The target is an archaeal ArnR1-like winged helix-turn-helix domain-containing protein.

Target sequence: MHYKREGLDIIMMLLSSMKERRTITQIMHAARLDTRTSSKYVQILLKRGLIERIDDGGGRVCYNITEKGSRFLLLCEELKNILKDNASEEISLIYI

Starting nanobody, numbered sequentially: QVQLQESGGGLVQAGGSLRLSCAASGSVSLIMEAGWYRQAPGKQRELVAHSLSPDSIDYADSVKGRFTISRDNAKNTVYLQMNSLKPEDTAVYYCNAVVILDSPSAYDYWGQGTQVTVSS

Structure prediction before any mutation:
Amino acid sequence: MHYKREGLDIIMMLLSSMKERRTITQIMHAARLDTRTSSKYVQILLKRGLIERIDDGGGRVCYNITEKGSRFLLLCEELKNILKDNASEEISLIYI
Amino acid sequence: QVQLQESGGGLVQAGGSLRLSCAASGSVSLIMEAGWYRQAPGKQRELVAHSLSPDSIDYADSVKGRFTISRDNAKNTVYLQMNSLKPEDTAVYYCNAVVILDSPSAYDYWGQGTQVTVSS
């Protein structure tokens, strides 16, 4: 499966925002997405086990990042830092 | 608000087929997750089929290959096609869904149940 770079950025932003319990309204706001697109991302994240559903009493549904999701987010952040910071300076330190 | 209304239950001979429907009515924007559960007398309610999304579906082992969950998003309706029915499939079948309202909020709803009786 290939994610576009824009899609990965959205996923990272959503996971970061869901370090705290979030409703679908809060997710839509954080990502500036409509209901349908937000639902698709939430479904992807649920399928991959990166977030979990939490009942908030009275039947209201919220979402929160899982341990797997937190690890995924950390690795994605490290990957982006490597791509941004794998400039000659780090490579020079290794090979000099 | 939102109501889930099951239909399509009834009496059928073993080997027969039934199609259950679960229509979500009210201020529904879309259905996130949907599932079918069943409960036979004296037993605990058990999962039959769960659709996390149209592309991510899970079935109980006892119904794999015989039952199919599907959706019609334009009608906000979830279906359970039940083929090759057996007497042990006799139960009350309940629809469950996580529905996004027009406001928009996400809520977990249950239907009232529909009886399925499979005679030998």

The structures and binding outcomes here are computational predictions, and none has been measured.

The first round makes L30S in CDR1, S56N in CDR2, and S105T and Y107F in CDR3. This variant is one to drop, predicted to bind far worse than the starting design. Originally, binder L30 rests against target R36 and S39, S56 against K47, and Y107 against the G59–R60 loop, while S105 grazes I24 and T25. The variant cannot be placed reliably, so losing the leucine's bulk is only one possible cause.

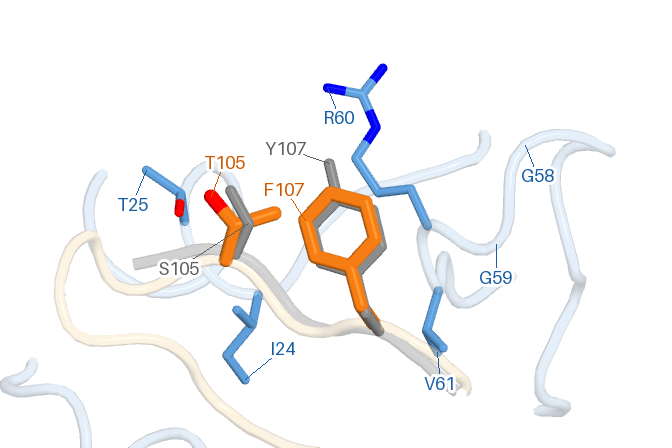
Y107F and S105T near target I24, T25, G59 and R60, with old side chains gray, new ones orange and target residues blue. Dashes in these pictures mark polar contacts in a single prediction; the text counts only contacts that most of the models share.

Next comes A106E in CDR3, and predicted affinity is essentially unchanged. Binder A106 touches target I24 and pairs backbone to backbone with V61, on a strand. Glutamate keeps both, packs against V61 and Y63, and hydrogen-bonds to Y63. Binder V98 meanwhile loses touch with V61, which may offset the gain. The starting design remains the incumbent.

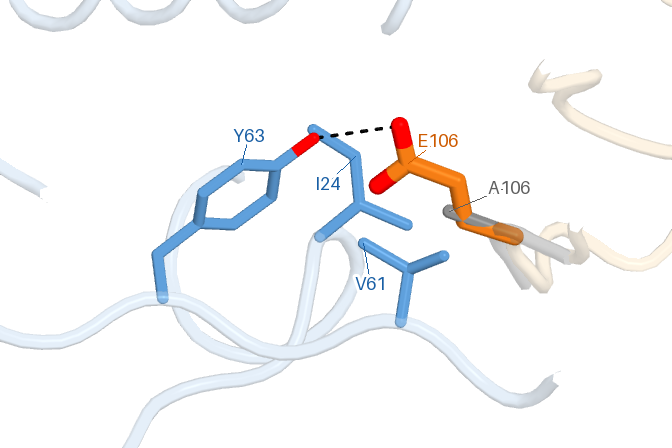
A106E with target I24, V61 and Y63.

After S29N and E33D in CDR1, L52S in CDR2 and A106M in CDR3, the binder is expected to hold on far more loosely than the incumbent. Binder S29 and E33 only skim the target, but L52 lies against target L46 and K47, a surface serine could hardly cover. With no trustworthy pose, I cannot separate that from the other changes, and all are discarded.

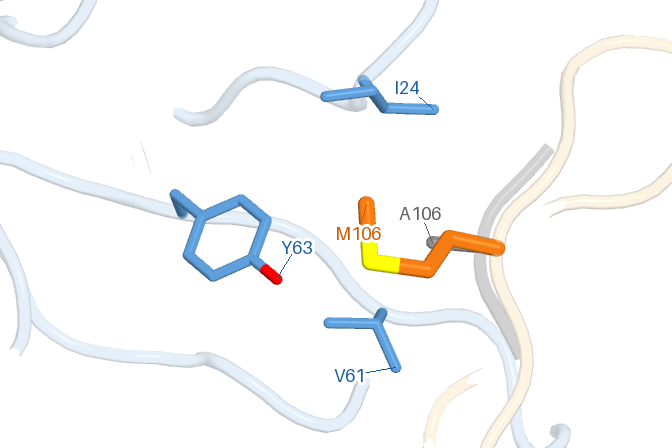
A106M with target I24, V61 and Y63.

With V98M alone, in CDR3, the binder grips the target less firmly in the prediction, so valine stays. It sits against target R53 and V61, on the strands. The longer methionine may fit poorly there, though the model settles on no arrangement that would show it.

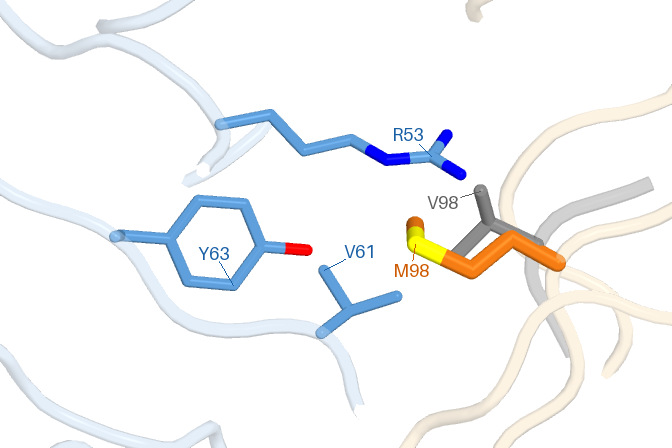
V98M with target R53, V61 and Y63.

The thing to know about I31L in CDR1, combined with P104A, S105A and A106S in CDR3, is that the set weakens the predicted interaction and is dropped. Binder I31 only brushes target Q43, whereas P104 packs against M28 and hydrogen-bonds through its backbone to T25. Removing proline could loosen the loop beside A106's backbone pairing, but the variant's pose is too uncertain to tell.

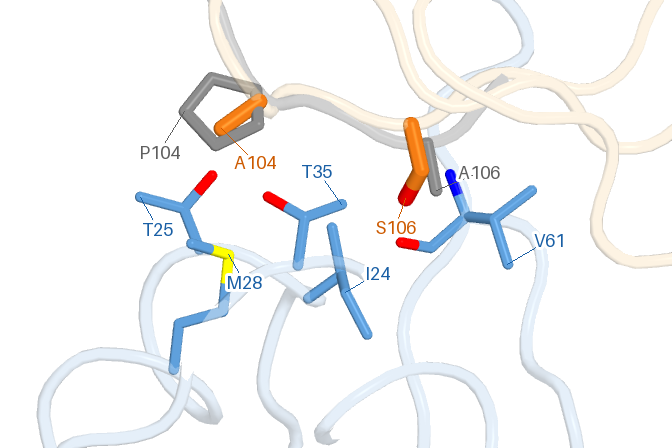
A106S and P104A with target I24, T25, M28, T35 and V61.

For binding, S105E presumably makes the nanobody superior to the incumbent, and it is carried forward. Serine hardly reaches target I24 and T25, while glutamate hydrogen-bonds to T25, on a helix. As this is the only change, the credit belongs here, probably because a longer side chain brings an acceptor within reach of the threonine.

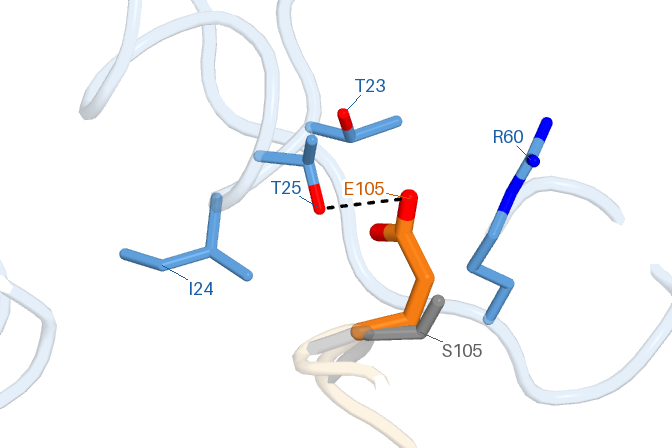
S105E with target T23, I24, T25 and R60.

The variant with S29L in CDR1 and V98D, A106E and D108S in CDR3 is a keeper, predicted to bind better. By now, binder D108 and E33 both form salt bridges with target R53. After the changes, D98 takes over that role while keeping valine's packing on R53 and V61. S108 hydrogen-bonds to R53 and preserves the backbone bond to G59.

Binder E106 again engages target Y63, E105 gains a salt bridge with R60, and L29 merely grazes T35 and R36. Binder M32 trades its backbone bond to Q43 for packing. I suspect the acidic groups are now better placed around the arginines, but no change is isolated here, and A106E alone was neutral.

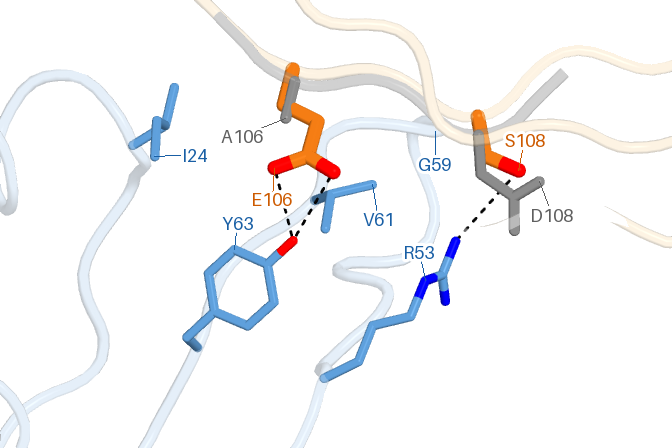
A106E and D108S with target I24, R53, G59, V61 and Y63.

The next round combines L29F in CDR1, L52H and P54L in CDR2, and D98P in CDR3. Predicted affinity is sharply reduced, and the incumbent stands. Binder F29 gains packing on target T35 and L54 on I44, but H52 gives up L46 and K47, and M32 slips off V42. P98 still touches R53 but loses V61 and cannot form a salt bridge. Binder E33 resumes its bridge to R53, apparently without making up for these losses.

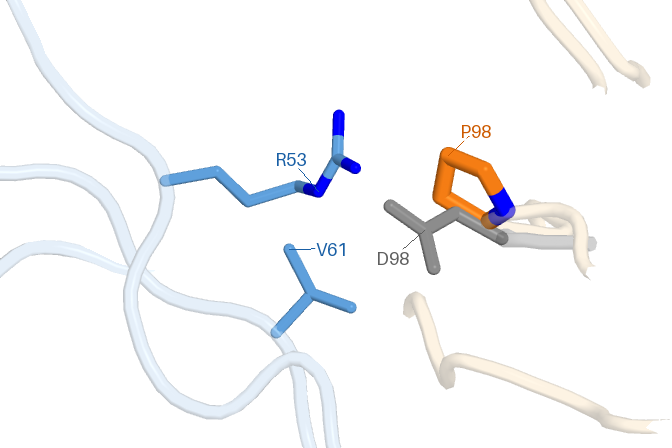
D98P with target R53 and V61.

After E33D in CDR1 and E105D, E106W and S108I in CDR3, the modelled hold is far looser than the incumbent's, and the set is rejected. No dependable pose emerges. Aspartate at binder 105 may fall short of target T25 and R60, tryptophan replaces the carboxylate that bonds to Y63, and isoleucine lacks serine's hydroxyl for R53. Any of these could contribute.

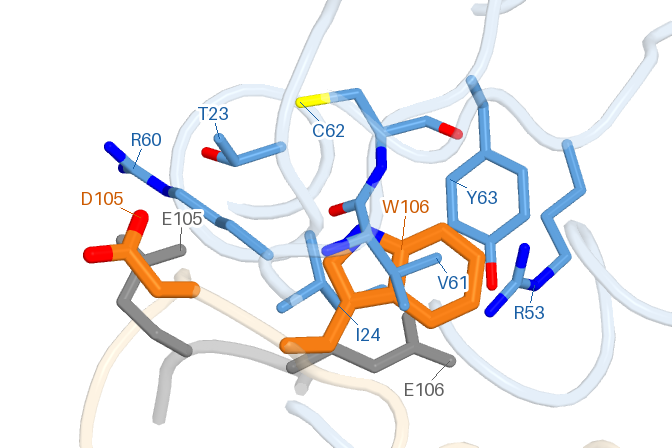
E106W and E105D, laid onto the incumbent's pose, with target I24, R53, R60, V61 and Y63.

With S53I alone, in CDR2, the binder is predicted to hold the target far less firmly, so serine stays. Binder S53 lies against target Q43, on a helix. The variant has no reliable placement, but my inference is that a branched, nonpolar side chain is too bulky for this close, polar contact.

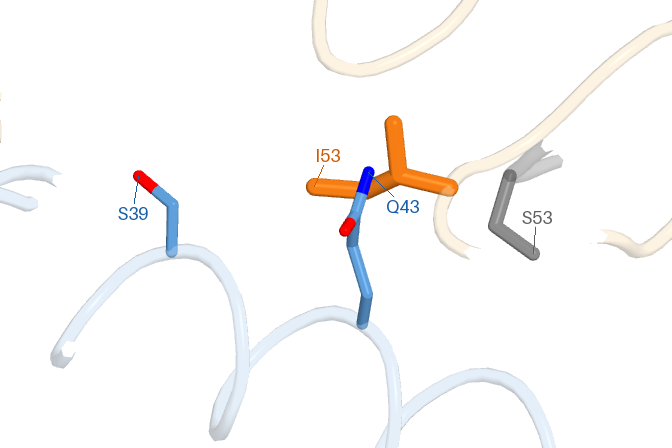
S53I, laid onto the incumbent's pose, with target S39 and Q43.

As for S56T in CDR2, it leaves the predicted interaction about where it was and is not adopted in this round. Serine and threonine both just brush target K47, so the extra methyl seems to have little to do. Elsewhere, binder I100 picks up packing on I24 without evident benefit.

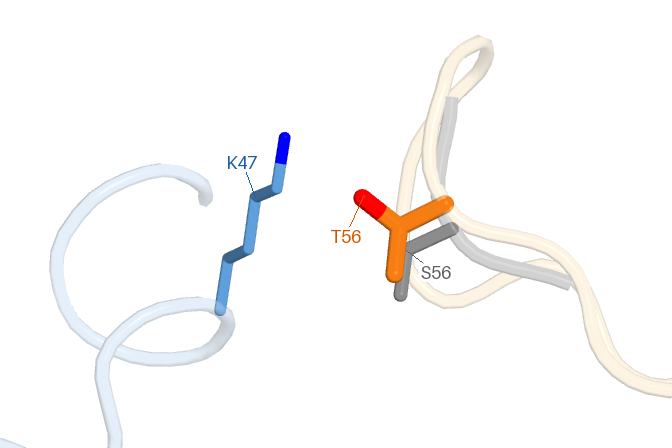
S56T with target K47.

I57L, also in CDR2, presumably leaves the binder on par with the incumbent, which stays. Neither isomer makes lasting contact with the target. The salt bridge from binder E105 to target R60 disappears in this model, suggesting that the prediction does not hinge on it.

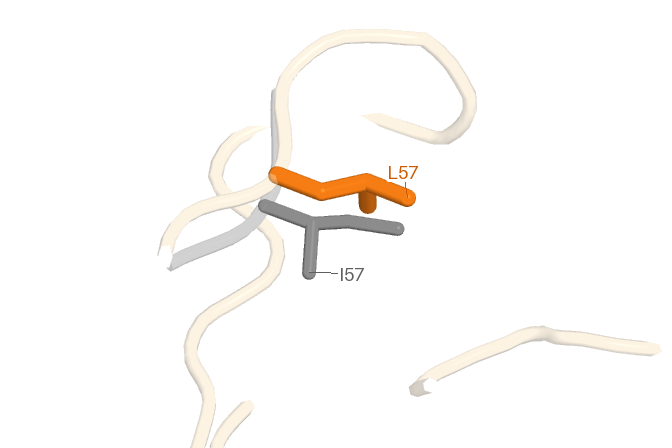
I57L, with no target residue close enough to be drawn.

The variant carrying M32I in CDR1, L52F in CDR2, and E106S and Y107N in CDR3 is one to discard, with far worse predicted binding. In the incumbent, binder M32 spreads across target S39, V42 and Q43, and L52 covers L46 and K47. E106 and Y107 engage Y63 and the G59–R60 loop. The changes thus reshape the helix contacts and shrink the CDR3 side chains at once, and without a credible pose I cannot say which matters more.

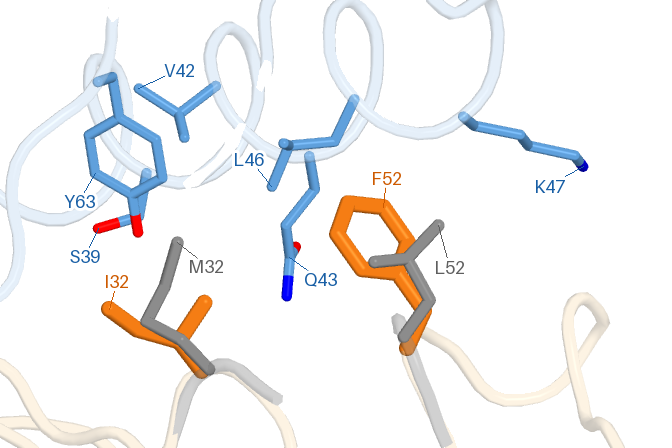
M32I and L52F, laid onto the incumbent's pose, with target S39, V42, Q43, L46 and K47.

Then come L29F in CDR1 and E105S, E106A and S108D, which return those CDR3 positions to their starting residues. Predicted affinity falls steeply, and none is kept. The glutamates serving target T25, R60 and Y63 are gone, and binder D108 might compete with the retained D98 for R53. That is conjecture, since the pose is unresolved and F29 could also be responsible.

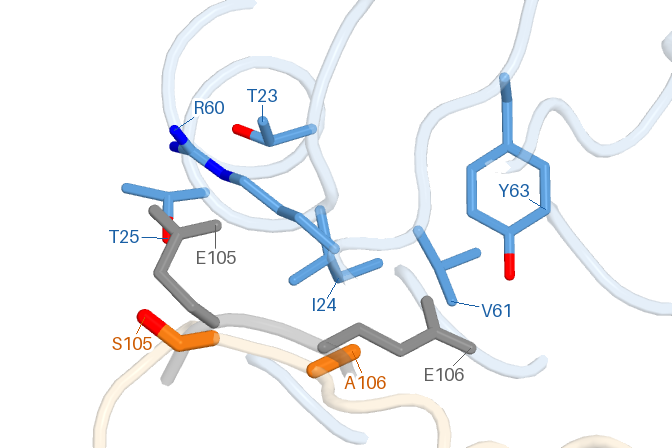
E106A and E105S, laid onto the incumbent's pose, with target I24, T25, R60, V61 and Y63.

After D98V, P104L, E105G and S108N, all in CDR3, the binder is expected to hold on much more loosely, so the incumbent is retained. Binder V98 keeps the packing on target R53 and V61 but not the salt bridge, and N108 keeps the G59 backbone bond but not the bond to R53. G105 loses T25 and R60. L104 shifts from M28 to T35 and bonds to T25 through its backbone. Although binder E33 again bridges to R53, the loss of CDR3's polar side-chain contacts plausibly dominates.

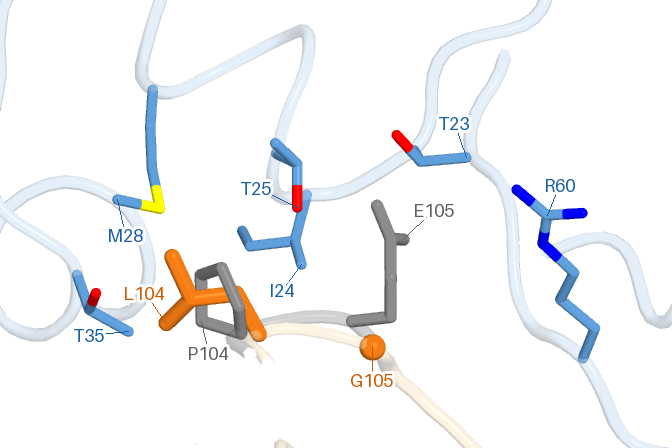
P104L and E105G with target T25, M28, T35 and R60.

With E33M in CDR1, S56T in CDR2, and V99I and D102R in CDR3, the binder holds the target more firmly in the prediction and becomes the incumbent. Binder E33 only skimmed target L46 and R53, whereas methionine packs against R53, whose charge D98 already pairs with. Binder L29 also settles onto T35. T56 still grazes K47, and positions 99 and 102 have no stable target contact before or after. Methionine is the tempting explanation, but indirect effects of loop shape or charge cannot be excluded.

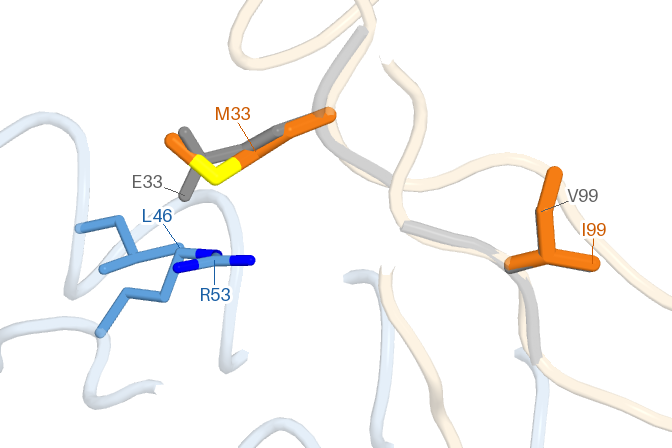
E33M and V99I with target L46 and R53.

What D58T in CDR2 does is leave the predicted interaction much as it was. Neither residue engages the target consistently, so removing the charge seems immaterial, and the incumbent stays.

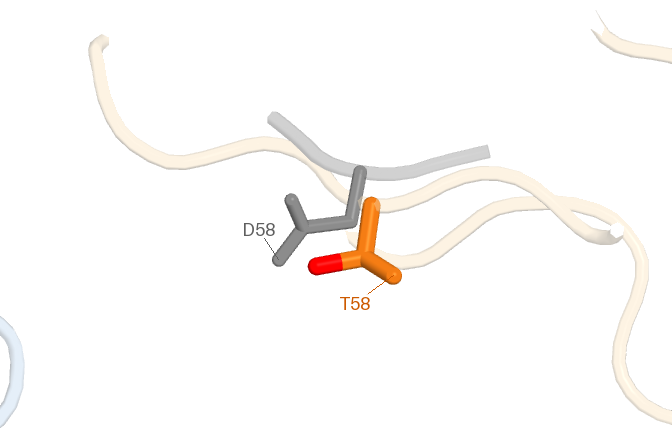
D58T, with no target residue close enough to be drawn.

The best design overall carries S29L, E33M, S56T, V98D, V99I, D102R, S105E, A106E and D108S. It is predicted to bind far better than the start, with a confidently modelled interface.

Final sequence: QVQLQESGGGLVQAGGSLRLSCAASGSVLLIMMAGWYRQAPGKQRELVAHSLSPDTIDYADSVKGRFTISRDNAKNTVYLQMNSLKPEDTAVYYCNADIILRSPEEYSYWGQGTQVTVSS

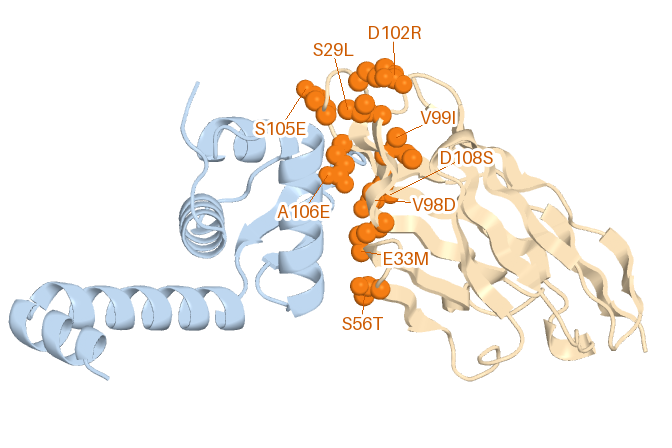
The final complex, with the target pale blue, the binder pale orange and side chains that differ from the start as orange spheres.

The predictions favor a CDR3 whose backbone pairs with target V61 and G59 through binder positions 106 and 108, with acidic and polar side chains around that pairing. Glutamate at binder 105, within reach of target T25 and R60, is the only gain shown by a lone change. The preferred combination also has aspartate at 98 and serine at 108 for R53, methionine at 33 against that same arginine, and glutamate at 106 for Y63.

On the target's helices, the favored design relies largely on packing: binder L29 and I100 on T35, L30 on R36, P104 on M28, and M32 across S39, V42 and Q43. Target Q43 also takes a backbone hydrogen bond from binder L52 and sits against the small S53, while binder Y107 covers the G59–R60 loop. The predictions argue against isoleucine at 53 and methionine at 98 and, less specifically, against replacing L52 or stripping CDR3 of its acidic side chains. The modest changes tried at 56, 57 and 58 offer little on their own.